# Substitutions in a nanobody directed at an EthD domain-containing protein

## Target and site

The target was an EthD domain-containing protein from Exidia glandulosa HHB12029, possibly a single domain of the full protein. The site was a largely helical surface mixing nonpolar and charged side chains, and the binder was a 118-residue nanobody (VHH). All structures, and all gains, losses and ties in binding, were computed rather than measured.

Target sequence: MVPLVKFAIFLKRKEGLSVEAFNKQYAPSSSSHSNFSWSESHAALFKRIPIAQKNLVKYVQYHINAEASAIIGTVMPIVSFDGAAIFYARSQEELLAVFRHPEYLSVVVPDEESFIDRPASQVMVGYEEVKLESVQV

Starting nanobody: QVKLEESGGGLVQAGGSLRLSCAASGSTSSIEVVGWFRQAPGKEREFVADILLSGDKTYYADSVKGRFTIYRDNYKNTVYLQMNSLKPEDTAVYYCNAYDDDEDKIYWGQGTQVTVSS

Predicted complex (target, then binder):
Amino acid sequence: MVPLVKFAIFLKRKEGLSVEAFNKQYAPSSSSHSNFSWSESHAALFKRIPIAQKNLVKYVQYHINAEASAIIGTVMPIVSFDGAAIFYARSQEELLAVFRHPEYLSVVVPDEESFIDRPASQVMVGYEEVKLESVQV
Amino acid sequence: QVKLEESGGGLVQAGGSLRLSCAASGSTSSIEVVGWFRQAPGKEREFVADILLSGDKTYYADSVKGRFTIYRDNYKNTVYLQMNSLKPEDTAVYYCNAYDDDEDKIYWGQGTQVTVSS
């Protein structure tokens, strides 16, 4: 069994954007859906690209828990990223084909530039090896 | 189920204009993105334009920027592609698609032919 290739892209929010604006969920007291966040609108734009549908095995958004981060930060260093986008594919070539595709470049990149500081964001590439897994009820 | 129906294709002289329509019917409440793609004979299908329905944000292929405009009407069941300054290289079958976020599924229309004569 060949392990999946994983890209973990650690995201920095765009300069001048508040943490709240980056993470904003649409307030329940408003009937408008005009606000964008990377968790809702961005994911839909990315997932609907045909090459993403073909080549990605899993796409995960990692959302920062600010309260937990503040508590844990008193014990261990906390990274200075605002979230992560995590992608799994069967090979590095299939994963890179998504990020080189003209549709990704024309649609997803401009959307990211509205709320992500792309030059400040960093990528880890590798694979997962599970060492312990507990089944929850 | 979502059904998409394209219309508005036809024959036009270079420099002319056409407006394509993509009408959606069925269970459309989870559609988040509608787009247009095109395929010329012997070529791969290529991206033309997208509209994100939750805010009418639009995206275009470089080859059509400034000439094509994607938008939807006030009823939100029809998406249009206004094609201006048409060139012979715009000749293709144009397909709309719709992405249903709940199903994580892309629905395609049957296509409409656009032919631009020089």
């Amino acid at each position: 069994m060949v392990p999946l290739v994983k890209f973990a892209i650690f995201l920095k929010r765009k300069e001048g954007l508040s943490v709240e604006a980056f993470n904003k969920q649409y307030a329940p007291s408003s009937s408008s859906h005009s606000n964008f966040s990377w968790s809702e609108s961005h994911a839909a734009l990315f997932k609907r690209i045909p090459i993403a549908q073909k080549n990605l095995v899993k796409y995960v958004q990692y959302h920062i828990n600010a309260e937990a981060s503040a508590i844990i930060g008193t014990v261990m260093p906390i990274v200075s990223f605002d979230g992560a986008a995590i992608f799994y594919a069967r090979s590095q070539e299939e994963l890179l084909a998504v990020f080189r595709h003209p549709e990704y470049l024309s649609v997803v990149v401009p959307d990211e530039e509205s709320f992500i500081d792309r030059p400040a964001s960093q990528v880890m590439v590798g694979y997962e090896e599970v060492k312990l897994e507990s089944v929850q009820v | 189920q979502v059904k998409l129906e394209e219309s508005g294709g036809g024959l036009v002289q270079a420099g002319g204009s056409l407006r394509l329509s993509c009408a959606a019917s069925g269970s459309t409440s989870s559609i988040e993105v509608v787009g247009w793609f095109r395929q010329a004979p012997g070529k791969e299908r290529e991206f033309v334009a997208d509209i994100l329905l939750s805010g009418d944000k639009t995206y275009y292929a470089d080859s059509v920027k400034g000439r094509f405009t994607i938008y939807r009407d006030n009823y939100k069941n029809t998406v249009y592609l206004q094609m201006n300054s048409l060139k012979p290289e715009d000749t293709a079958v144009y397909y709309c698609n719709a992405y249903d976020d709940d199903e994580d599924k892309i629905y395609w229309g049957q296509g409409t032919q656009v032919t631009v004569s020089s």

Residues were numbered sequentially along each chain, not by an antibody scheme. In the starting model, the binder's CDR1 lay against target A44, L45 and R48, its CDR2 reached from L45 to D111, and its CDR3 lay along K47, R48 and Q53. Framework aromatics covered target P50, E103 and V107. Each candidate was made from the running best, initially the starting nanobody, and compared with it.

## CDR2 and CDR3 around the target's basic residues

The first candidate combined D to T at position 50 (CDR2) with I to E at position 106 (CDR3), and its predicted affinity was about unaltered. Binder D50 had formed a salt bridge with target R48 but lay near the like-charged E103, and I106 had packed against target R48, P50 and Q53. Both replacements only grazed the target. Relief of repulsion may have offset the lost contacts. Neither substitution was kept.

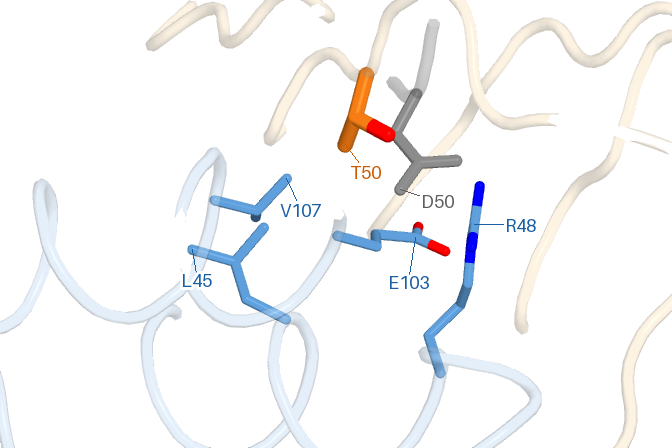
D to T at position 50 beside target L45, R48, E103 and V107, with the old side chain in gray, the new one in orange and target residues in blue. Only one of the repeated predictions is pictured each time, with dashes for its possible hydrogen bonds; only those that persist from model to model count as bonds in the text.

Y to M at position 99 with D to E at position 101, both in CDR3, gave a worse prediction than the running best. Binder Y99 had rested on target A44, K47 and R48, and D101 had paired with K47. The candidate could not be placed reliably, but flexible methionine may have been a poor stand-in for a flat ring.

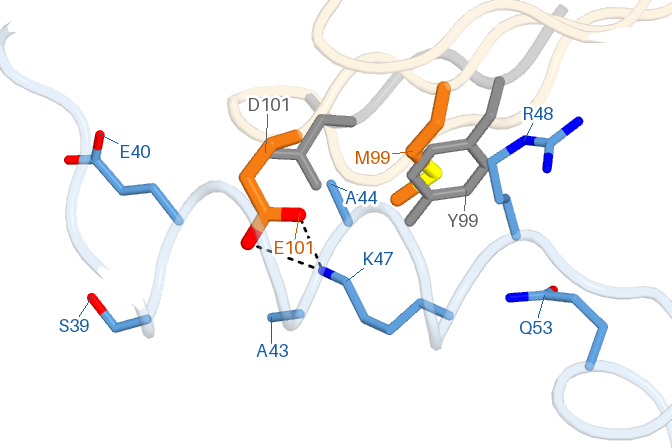
Y to M at position 99 and D to E at position 101, near target E40, A44, K47 and R48.

Y to W at position 99 with D to K at position 104 made a poorer predicted binder. No dependable binding mode emerged. Tryptophan enlarged the ring, while lysine replaced a hydrogen-bond partner of target Q53 and brought positive charge near target K47. Either could have been responsible.

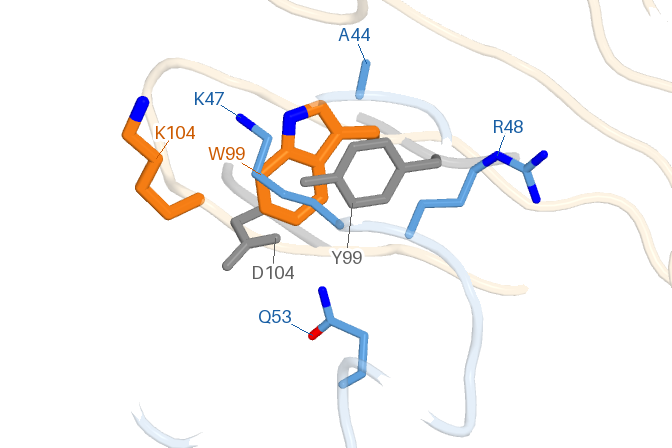
Y to W at position 99 and D to K at position 104, near target A44, K47, R48 and Q53.

Predicted affinity was compromised by G to L at position 55 with D to K at position 104, and the binding geometry was uncertain. Binder G55 had made no stable target contact, although glycine can permit turns that leucine strains. That effect could not be separated from the charge reversal.

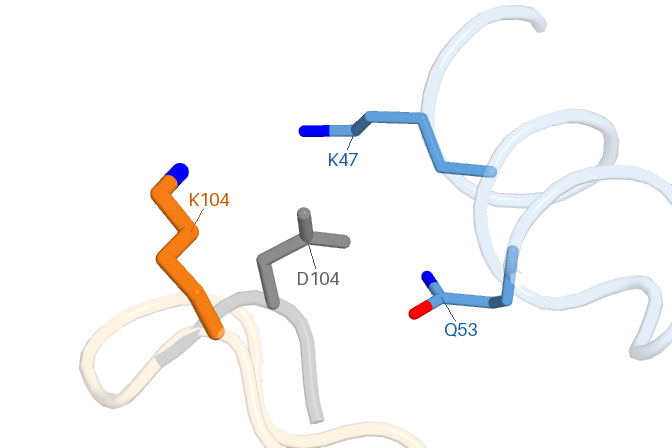
D to K at position 104, laid onto the earlier design's pose, with target K47 and Q53.

## CDR1 and the surrounding loop contacts

E to L at position 32 (CDR1) with D to N at position 101 gave a far better prediction. Binder E32 had rested on target A44, whereas L32 also reached the loop residue F36. Binder N101 gave up the salt bridge with target K47 and likewise packed against F36. Neutral side chains plausibly suited this aromatic neighbor better than carboxylates, though their separate contributions were unknown. The candidate became the running best.

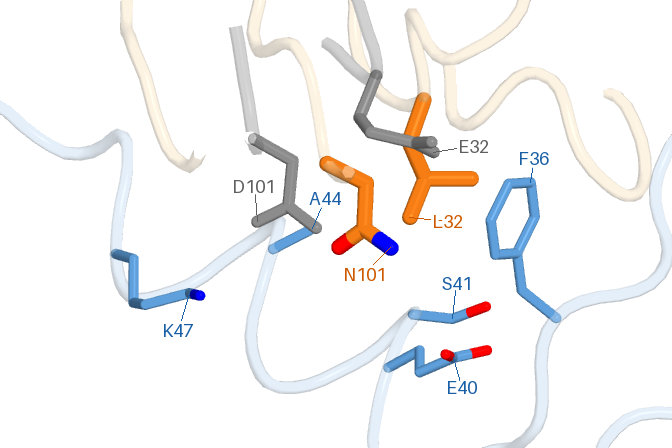
E to L at position 32 and D to N at position 101, near target F36, E40, A44 and K47.

Relative to this running best, Y in place of K at position 57 (CDR2) made a poorer predicted binder. The salt bridge with target D111 disappeared, and tyrosine found no lasting partner. Binder Y59 also lost its hydrogen bond to D111, and binder F37 its packing on target E103. A new hydrogen bond from binder N97 to target R48 apparently did not compensate.

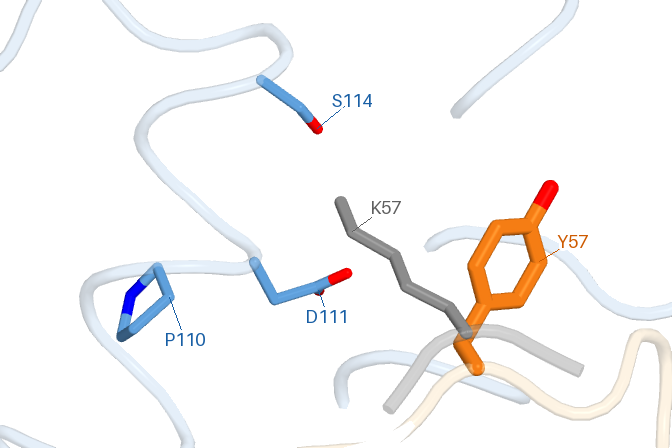
K to Y at position 57, near target P110, D111 and S114.

Predicted affinity fell sharply with V to L at position 33 and D to K at position 104, and no reliable complex was obtained. Binder V33 had fitted against target A44, L45 and R48, where leucine may have been too large. Binder D104 by now paired with target K47, so lysine could have turned attraction into repulsion.

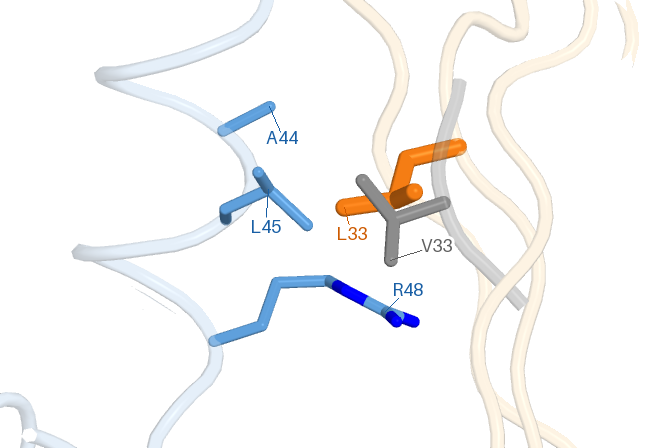
V to L at position 33, near target A44, L45 and R48.

D to E at position 50, made alone, gave a worse prediction. Glutamate kept the salt bridge with target R48 and added packing on R48 and V107, while binder N97 gained a hydrogen bond to R48. The like-charged target E103 remained close. These contacts did not explain the decline, although the longer side chain may have fitted less comfortably.

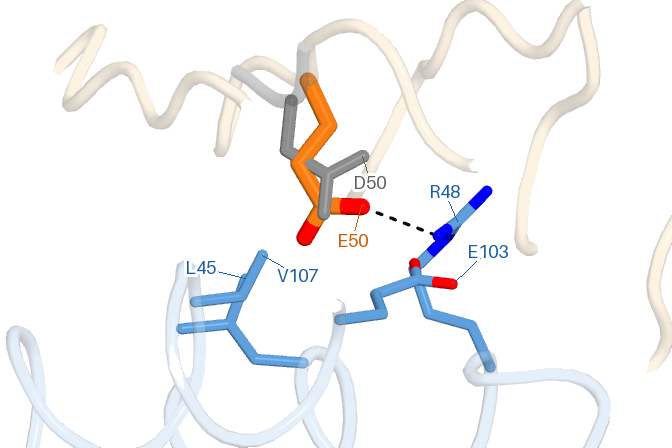
D to E at position 50, near target L45, R48, E103 and V107.

N to F at position 97 with Y to F at position 99 made a far poorer predicted binder, with no trustworthy placement. Binder N97 had only brushed target R48, and Y99 had been hydrogen-bonding to target K47 as well as packing. Added bulk at 97, the missing hydroxyl at 99, or both may have been costly.

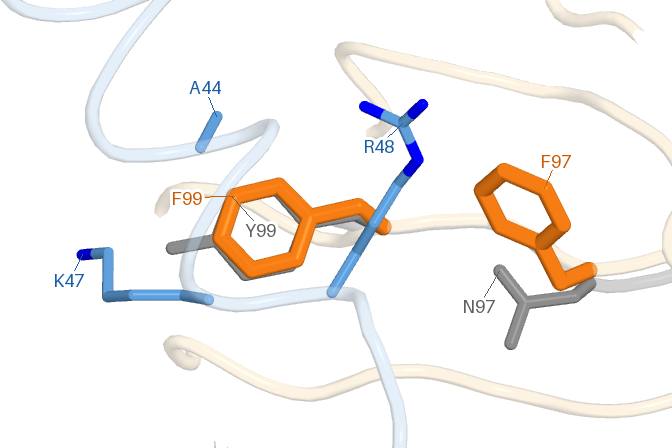
N to F at position 97 and Y to F at position 99, near target A44, K47 and R48.

Predicted affinity was severely compromised by L to R at position 32 with S to P at position 54. Both new residues still touched target F36. However, R32 lost leucine's packing on target A44, and P54 lost serine's hydrogen bond to target S41. Proline may also have constrained CDR2.

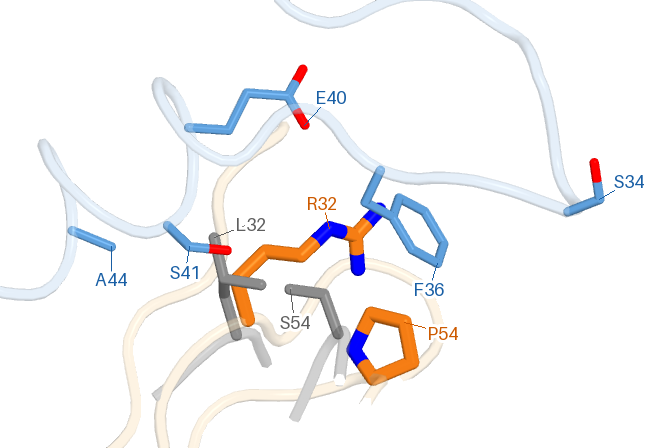
L to R at position 32 and S to P at position 54, near target F36, E40, S41 and A44.

D to Q at position 50 with N to D at position 101 gave a far worse prediction and an unresolved binding mode. Glutamine removed the charge that paired with target R48, while aspartate restored a charge where binder N101 had met target F36. The damage could not be assigned to either.

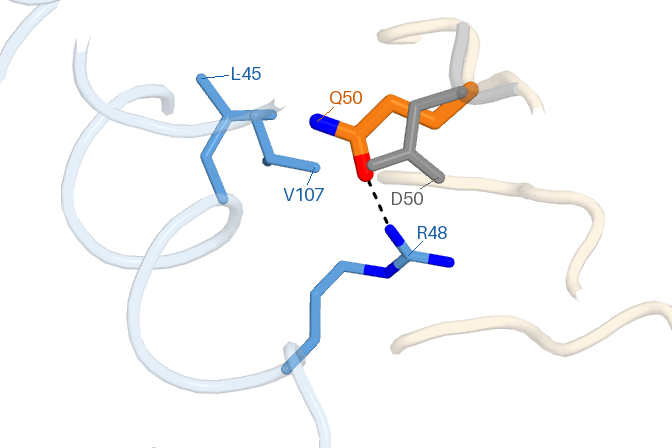
D to Q at position 50, near target L45, R48 and V107.

L to V at position 32 with I to Y at position 106 made a much poorer predicted binder that could not be positioned with confidence. Valine may have been too short to span target F36 and A44, and tyrosine too bulky where isoleucine had met target R48 and Q53.

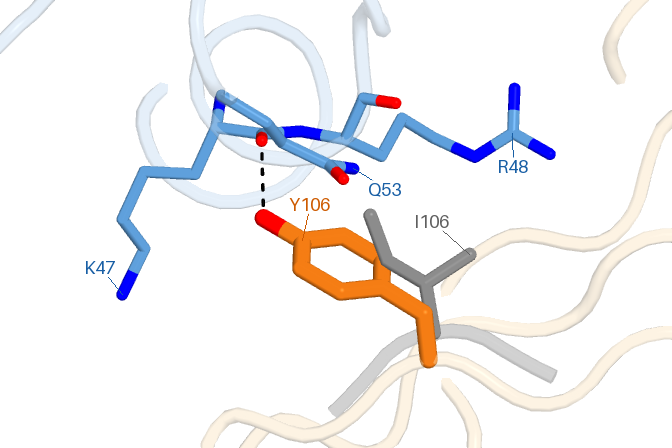
I to Y at position 106, near target K47, R48 and Q53.

Predicted affinity dropped steeply with S to T at position 54 and Y to S at position 99, again without a credible complex. Threonine kept a hydroxyl but added a branch near target F36 and S41. Serine removed the ring that had covered target A44, K47 and R48, a chemically larger change whose effect was not isolated.

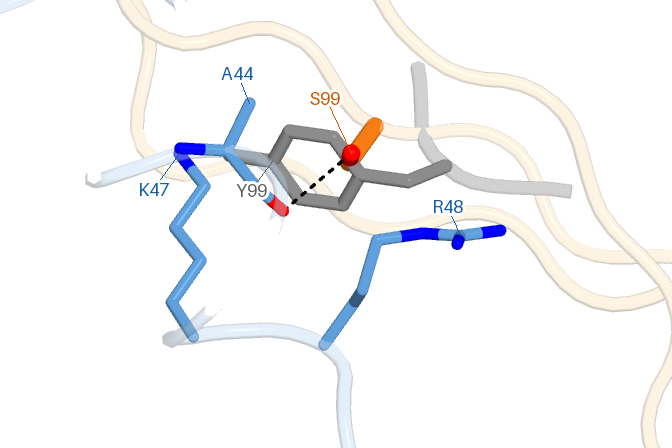
Y to S at position 99, near target A44, K47 and R48.

## Charged contacts and the interface rim

K to R at position 57 with N to D at position 97 gave a better prediction. Arginine preserved the salt bridge with target D111, and D97 turned a glancing contact with target R48 into a salt bridge. Binder E44 also paired with target K54, and binder D50 packed on target L45, while binder V33, F37 and I106 lost contact with target A44, E103 and Q53, respectively. Better charge pairing was a plausible cause, though neither substitution was tested alone. Both entered the running best.

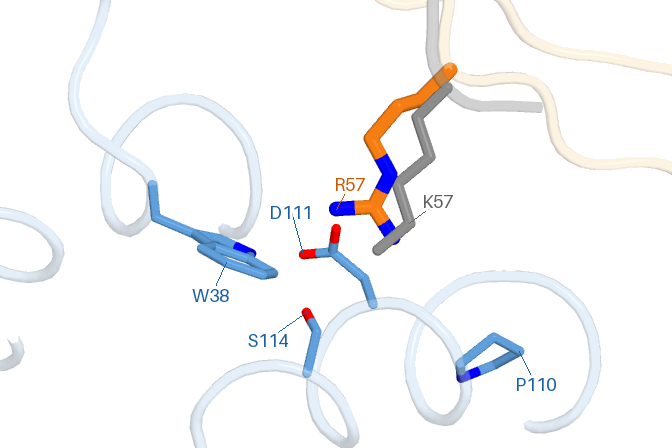
K to R at position 57, near target W38, P110, D111 and S114.

D to Q at position 104, made alone, gave a better predicted binder and was carried forward. Glutamine surrendered the salt bridge with target K47 and scarcely touched that residue, while binder N101 gained packing on target E40. The contacts did not fully explain the gain, but CDR3 may have settled more favorably.

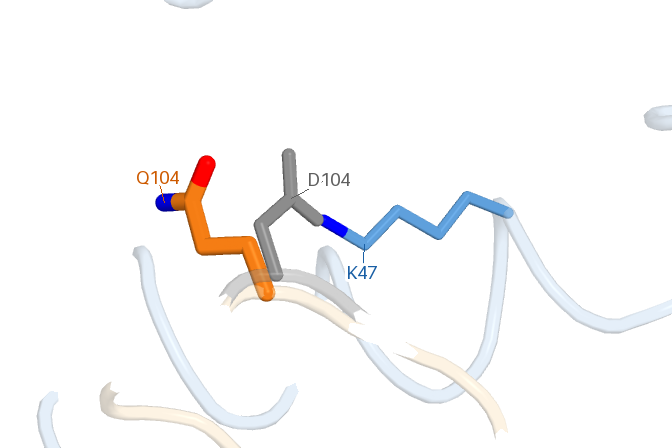
D to Q at position 104, beside target K47.

Predicted affinity was heavily compromised by L to F at position 32 with Y to H at position 99, and no convincing pose resulted. Phenylalanine may have crowded target F36 and E40, which leucine now contacted. Histidine offered less surface and reach than tyrosine toward target A44, K47 and R48.

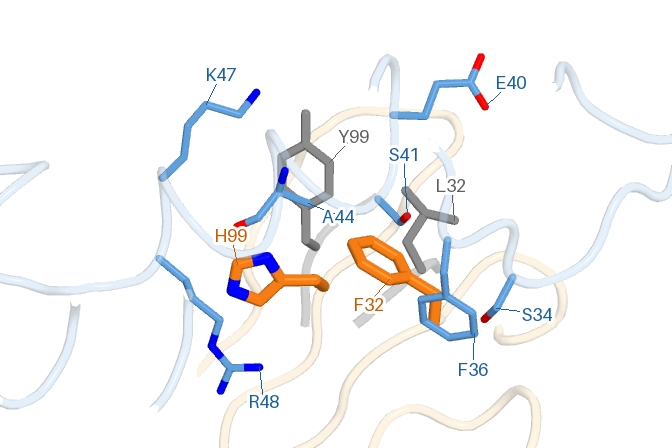
L to F at position 32 and Y to H at position 99, near target F36, E40, A44, K47 and R48.

L to D at position 53 with S to A at position 54 gave a roughly equivalent prediction. Neither original residue held a steady target contact in the running best, and A54 made none. Binder D53 reached target F36, while binder D50 lost its packing on target L45, perhaps an even trade. The running best was retained.

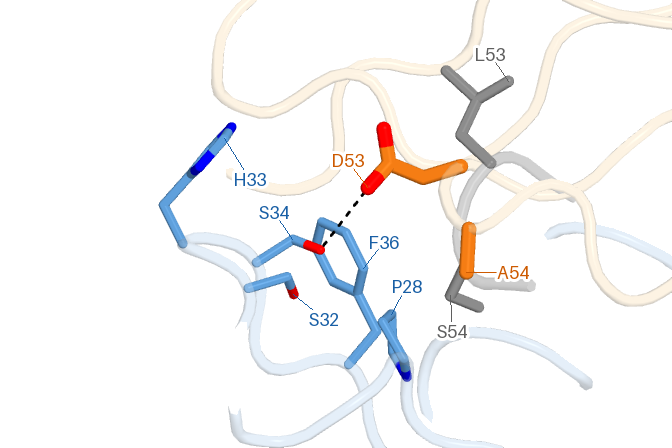
L to D at position 53 and S to A at position 54, near target S32, H33, S34 and F36.

## The resulting interface

The overall best design carried L32, R57, D97, N101 and Q104. It was predicted to bind far better than the starting nanobody, with a moderately confident interface.

Final nanobody: QVKLEESGGGLVQAGGSLRLSCAASGSTSSILVVGWFRQAPGKEREFVADILLSGDRTYYADSVKGRFTIYRDNYKNTVYLQMNSLKPEDTAVYYCDAYDNDEQKIYWGQGTQVTVSS

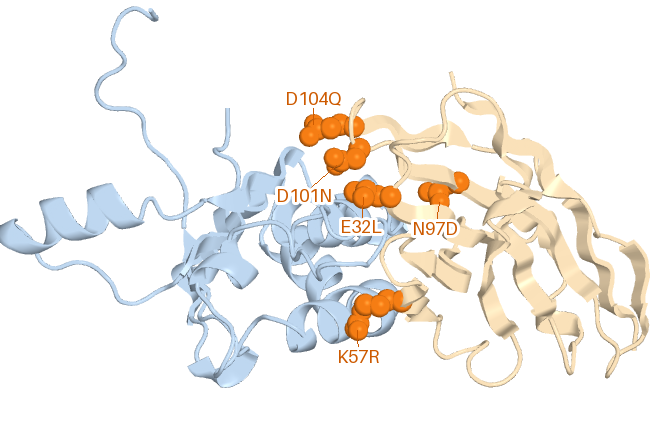
The whole final complex, with the target in pale blue, the binder in pale orange and side chains that differ from the start as orange spheres.

The predictions favored a binder that surrounded target R48 with short acids at positions 50 and 97 and nonpolar packing from V33, Y99 and I106. Tyrosine at 99 also hydrogen-bonded to target K47. Every candidate replacing it fared worse, although each carried a second substitution. Near target F36 and E40, the favored pairing was a medium aliphatic side chain at 32 with a neutral amide at 101, the latter hydrogen-bonding to E40.

Binder L52 covered target S41 and L45, and binder Y59 spanned L45, V107 and P110 while hydrogen-bonding to D111. In the framework, F37 met target P50, F47 met E103 and V107, and E44 paired with K54. A basic residue was preferred to tyrosine at 57, although its salt bridge was not among the final model's steady contacts.

The predictions argued against lengthening the acid at 50 and, less directly, against lysine at 104 or added bulk at 32, 33, 97 and 106. Salt bridges were not uniformly valuable: neutral glutamine at 104 was favored over an aspartate paired with target K47.